User: The target is a DUF86 domain-containing protein from Lactococcus: MQHNRDLYYLEQMVYHAEEALEFFSQIDNSEERLFNDSLYQKGISKSLEQMGEMLAVGRISVELQERYNYIPWRAIKGYRNMGVHEYDRIDWSEVSALLKSELRGNIADLQMIIQKERRNKQL
The starting design is a 73-residue minibinder: SERREAARELLRKAREALANGDLAEYPQVAQEYILHRILYGPDDDDDDEDREIRRRFERAKEEYRRLRDEARQ
Where do they meet?

Model: The binder's second helix lies against a largely helical site that runs from target N69 to N106. The site offers nonpolar side chains, such as M82, V95 and L98, and charged ones, such as R74, E94 and E102. All structures and outcomes here are computed predictions, not measurements.

User: What does I38K do to the starting design?

Model: Binder I38, on the second helix, rests against target M82, E94, V95 and L98, and its backbone hydrogen-bonds to that of D91. Predicted affinity is far lower with lysine, and the variant cannot be placed on the target with confidence. Burying a charge in a mostly nonpolar patch is probably too costly. The starting design remains the current lead.

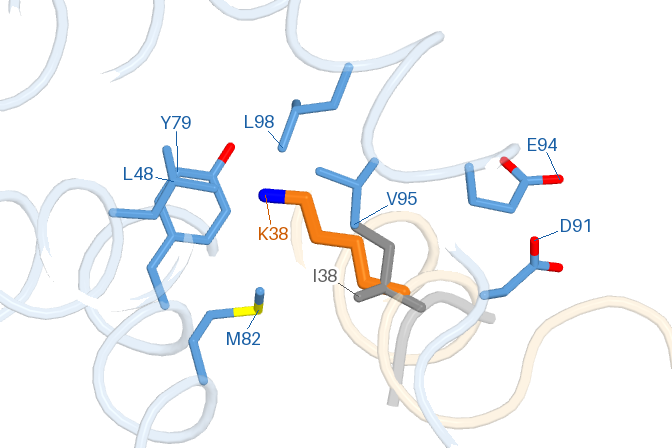
I38K laid onto the earlier design's pose, with the old side chain gray, the new one orange, and target residues including M82, V95 and L98 blue. These views use one predicted model apiece and draw its polar contacts as dashes; the text goes by what most predictions agree on, which may be fewer bonds.

User: What about Y40A?

Model: Binder Y40, at the end of the second helix, only grazes target H85. The edit is predicted to strengthen binding, and this variant becomes the current lead. A40 brushes target R89, while neighboring binder G41 gains a backbone-to-backbone hydrogen bond with R89. Removing the ring may let the helix end settle more comfortably.

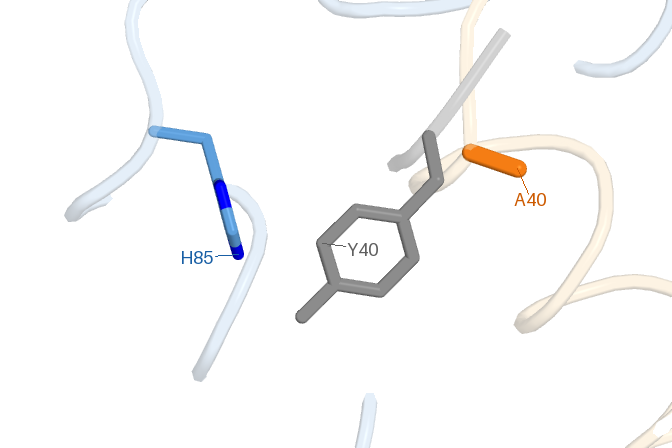
Y40A beside target H85.

User: How does K61L fare?

Model: Binder K61 reaches from the third helix to form a salt bridge with target E102. Predicted binding is reduced, so lysine stays. Leucine still touches E102 but cannot pair with its charge. Binder R65 picks up a salt bridge to E102, which apparently does not make up for the loss.

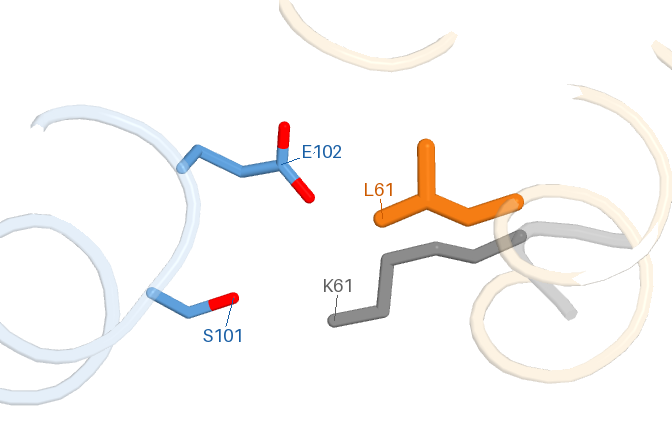
K61L with target S101 and E102.

User: And R37K?

Model: Binder R37, on the second helix, lies against target E94 and forms a salt bridge with it. Predicted binding is essentially unchanged, and the current lead keeps arginine. Lysine makes the same contacts, suggesting that either positive side chain serves. The bond between binder G41 and target R89 disappears, which casts doubt on that bond alone explaining the gain from Y40A.

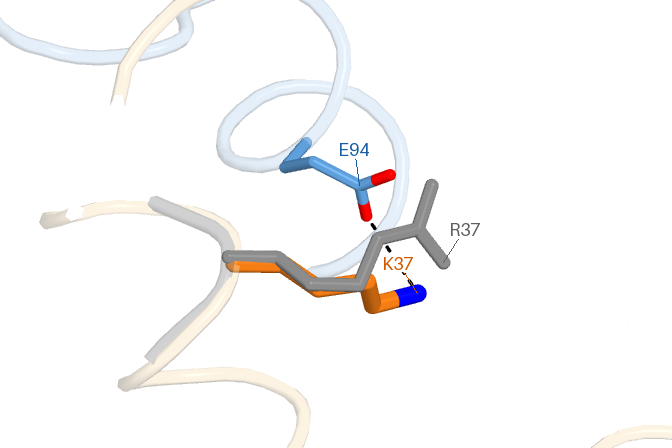
R37K next to target E94.

User: What happens with L39F?

Model: Binder L39, late in the second helix, contacts target N81, M82 and H85. Predicted affinity is about the same, and the edit is not kept. Phenylalanine meets the same residues. Binder L35 gains contact with target A75 while binder I38 loses target M82, so the ring seems to redistribute the packing without improving it.

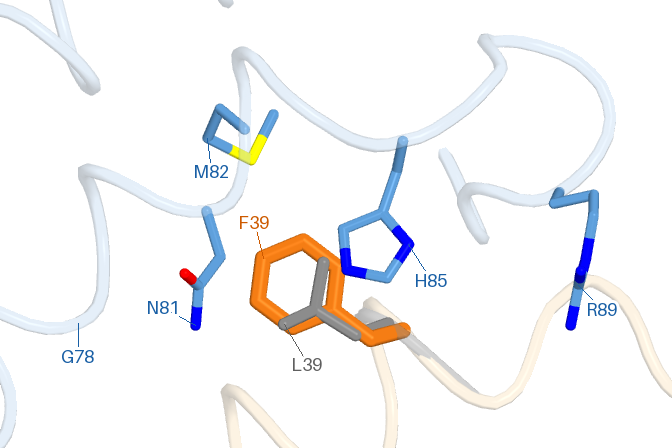
L39F among target N81, M82 and H85.

User: What is the effect of Q28H?

Model: Binder Q28, early in the second helix, sits against target P72 and R74 and hydrogen-bonds to the backbone of W73 and R74. This variant is expected to be a weaker binder and is set aside. Histidine touches P72 and hydrogen-bonds to R74, but the backbone bonds are gone. So are binder A24's contact with target N69 and the salt bridges from binder E25 and K61 to target R74 and E102. The rigid ring may fit poorly here and shift the binder.

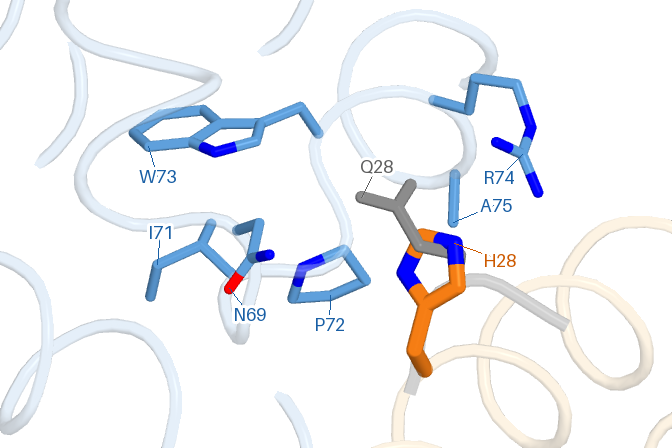
Q28H with target P72, W73 and R74.

User: What does K61M do?

Model: In the current lead, binder K61 still pairs with target E102. Methionine is predicted to weaken binding and is not adopted. It finds no lasting contact with the target. Together with the leucine variant, this suggests that the positive charge matters here and a long nonpolar chain cannot replace it.

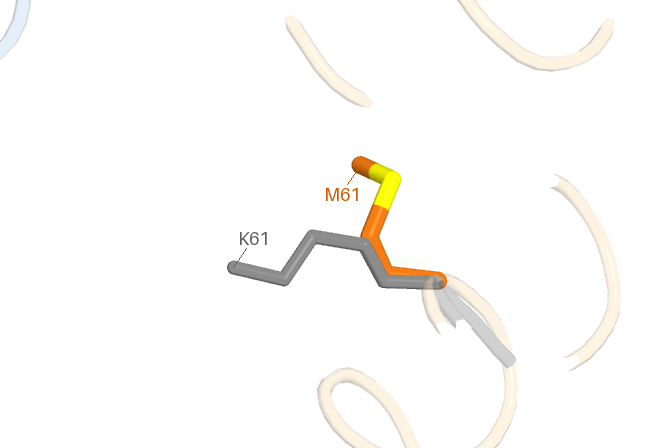
K61M with the old binder laid onto the new pose and no target residue near enough to draw.

User: How about E32G?

Model: Binder E32, midway along the second helix, forms a salt bridge with target R74 and touches A75. Predicted affinity hardly moves, and E32 stays. Glycine only skims A75, and binder Q31 loses a hydrogen bond to target Y79. The salt bridge seems dispensable, perhaps because binder E25 also pairs with R74.

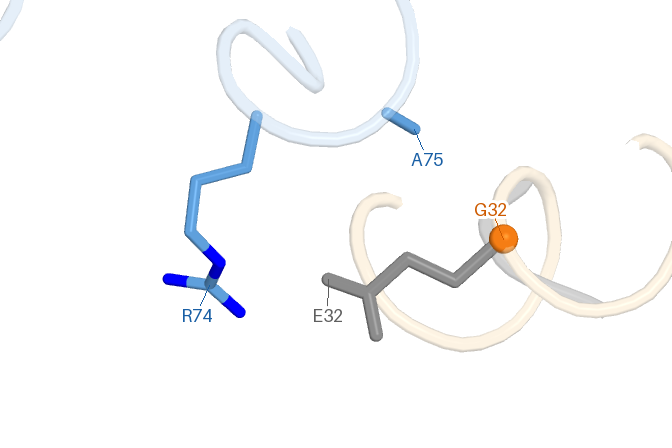
E32G beside target R74 and A75.

User: What comes of D45E?

Model: Binder D45 lies in the loop after the second helix and has no consistent target contact. Predicted binding is improved, making this variant the current lead. The longer glutamate has no consistent contact either. Binder E25 even loses its salt bridge to target R74, and binder Q28 loses its packing and backbone hydrogen bond with that residue. The contacts do not explain the gain.

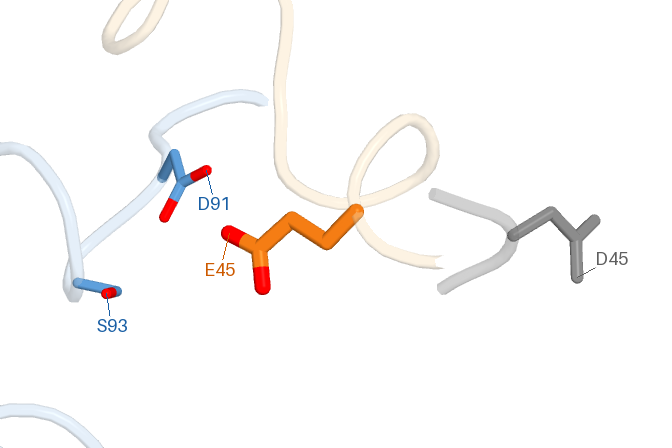
D45E with the old binder laid onto the new pose, near target D91 and S93.

User: And P27N?

Model: Binder P27, early in the second helix, leans on target Y70. Predicted affinity is higher, so the edit joins Y40A and D45E in the current lead. Asparagine makes only light contact with target Y70 and P72, but binder E25 and Q28 recover their contacts with target R74. Binder Q31 loses its hydrogen bond to target Y79. Replacing a rigid proline may let this part of the helix sit better against the target.

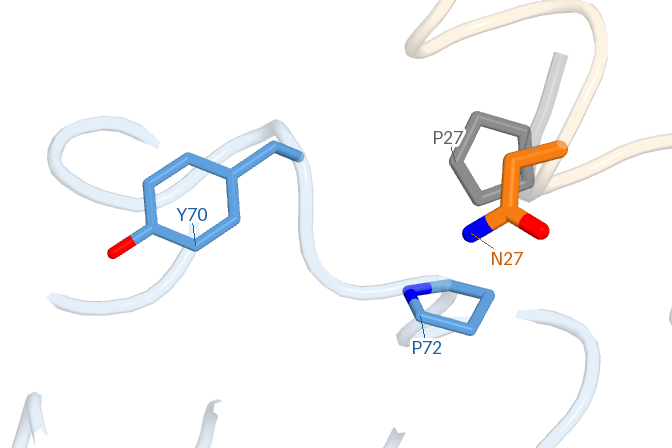
P27N with target Y70 and P72.

User: What does Q28D give?

Model: Binder Q28 now lies against target P72 and R74 and hydrogen-bonds to the backbone of R74 and A75. Predicted binding is about unchanged, so glutamine is retained. Aspartate preserves those contacts and adds a bond to the W73 backbone and a salt bridge with R74. The cost of stripping water from its charge may offset the additions.

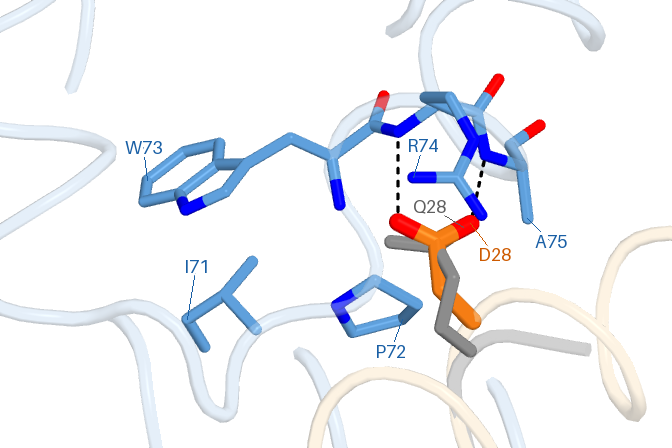
Q28D along target P72, W73, R74 and A75.

User: How does I38Y turn out?

Model: Binder I38 is still nestled among target M82, E94, V95 and L98, with its backbone bonded to D91. The variant is expected to be a much weaker binder and is dropped. No reliable bound arrangement emerges. Tyrosine is probably too bulky or too polar for the patch, which, given the lysine result, appears to prefer a compact nonpolar side chain.

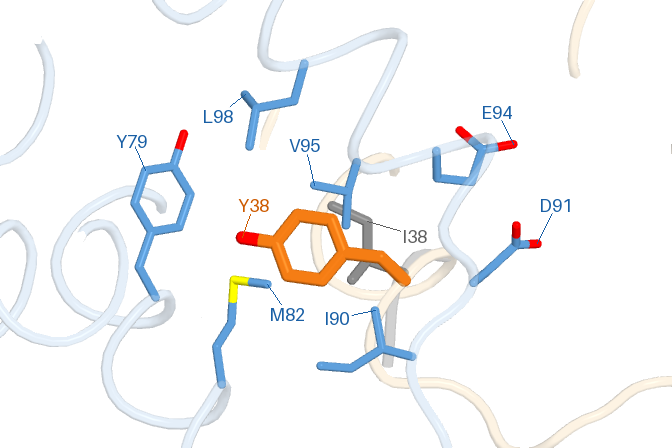
I38Y among target M82, E94, V95 and L98.

User: What about A40Q?

Model: Binder A40 makes only glancing contact with target R89. Predicted affinity stays about level, and the current lead keeps alanine. Glutamine touches R89 just as lightly. The earlier gain at this position therefore seems to come from losing tyrosine more than from any special fit of alanine.

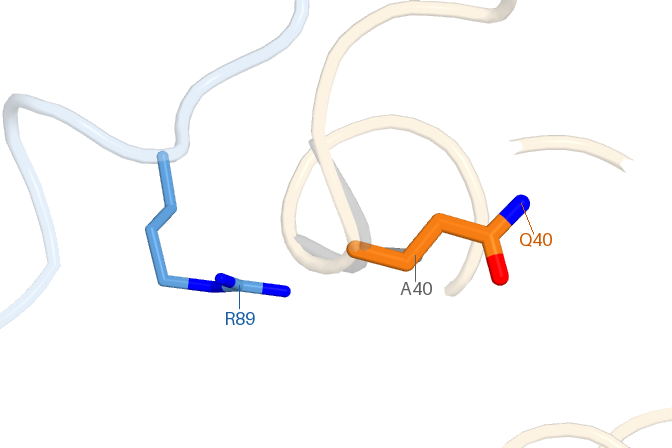
A40Q beside target R89.

User: What happens with D50L?

Model: Binder D50, near the start of the third helix, has no persistent contact with the target. The edit is predicted to strengthen binding and is carried into the current lead. Leucine has no such contact either, so the interface offers no direct explanation. Leucine generally favors helices more than aspartate does, and it removes a charge from a very acidic stretch, so it may steady the binder itself.

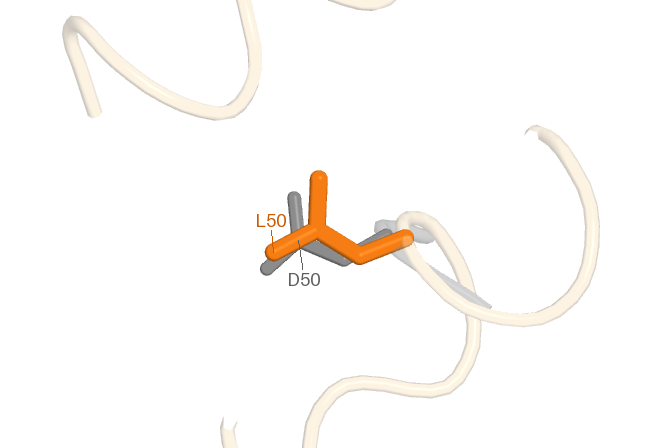
D50L, with no target residue close enough to draw.

User: What does Q28D do with L50 in place?

Model: Binder Q28 again contacts target P72 and R74 and bonds to the backbone of R74 and A75. Predicted binding is much the same, and Q28 stays. Aspartate holds those contacts and adds a salt bridge with R74. Glutamine and aspartate both reach the target backbone whereas histidine does not, suggesting that this fit counts for more than an extra charge pair.

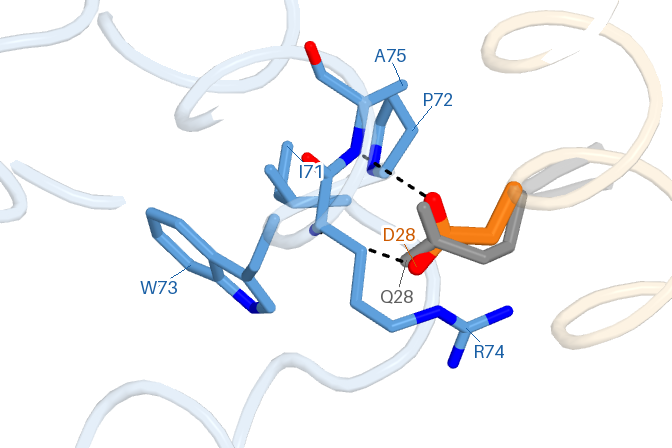
Q28D with target I71 through A75.

User: How does L35Y fare?

Model: Binder L35, in the second helix, sits on target G78. Predicted affinity is far lower with tyrosine, so the current lead stands. Tyrosine still covers G78 and adds hydrogen bonds to its backbone and to target N81, so the contacts alone do not explain the drop. Glycine lets a neighboring helix approach closely, and a large ring may spoil that approach.

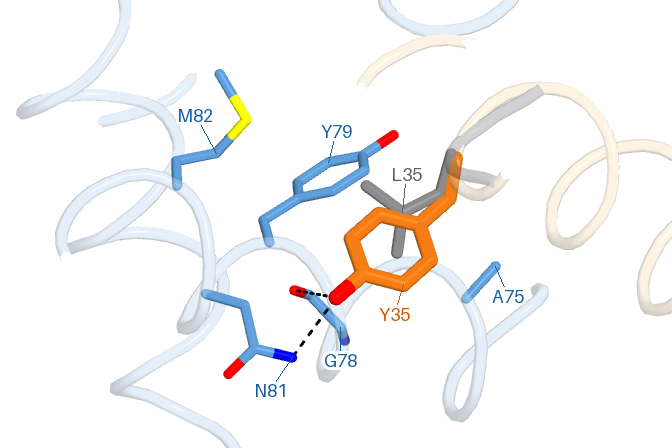
L35Y near target G78, Y79 and N81.

User: And L35D?

Model: The same binder leucine covers target G78 in the current lead. Aspartate is predicted to weaken binding greatly, and leucine is kept. The variant has no dependable placement on the target. A short, charged side chain probably covers this surface poorly and is costly to bury. With the tyrosine result, that points to a need for both moderate size and nonpolar character.

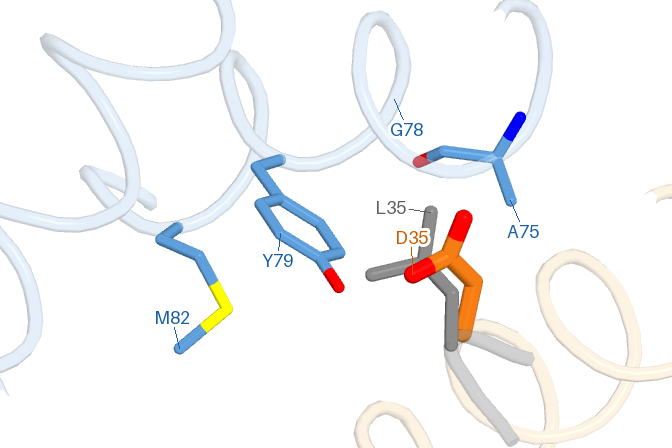
L35D laid onto the earlier design's pose, with target A75, G78, Y79 and M82.

User: Which design comes out best overall?

Model: It is the one carrying P27N, Y40A, D45E and D50L: SERREAARELLRKAREALANGDLAEYNQVAQEYILHRILAGPDDEDDDELREIRRRFERAKEEYRRLRDEARQ

Its predicted affinity is far higher than the starting design's, and its interface is modelled with confidence. In this complex, binder N27 hydrogen-bonds to the backbone of target Y70, and binder R54 forms a salt bridge with target E94.

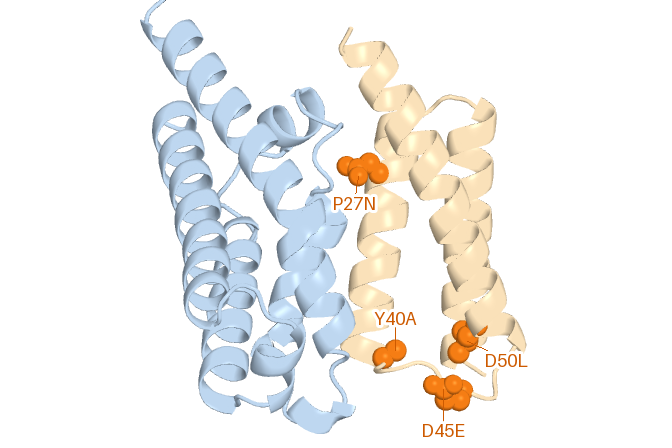
The whole final complex, with the target pale blue, the binder pale orange, and side chains that differ from the start as orange spheres.

User: What does this target want from a binder?

Model: The predictions favor a helix with two medium-sized aliphatic anchors: binder L35 over target G78, and binder I38 against target M82, V95 and L98. Binder L39 beside them is more forgiving and accepts phenylalanine.

Around that core, they favor glutamine or aspartate at binder position 28 to reach the target backbone near R74. They also favor lysine at binder position 61 for target E102, while arginine or lysine at binder position 37 serves for target E94. Gaining or losing a single salt bridge to target R74 appears to matter little.

The predicted gains come from the rim of the interface or beyond it, with asparagine at binder position 27, alanine or glutamine at 40, glutamate at 45 and leucine at 50. The predictions argue against histidine at 28, nonpolar replacements at 61 and, above all, charged or bulky aromatic side chains at 35 and 38.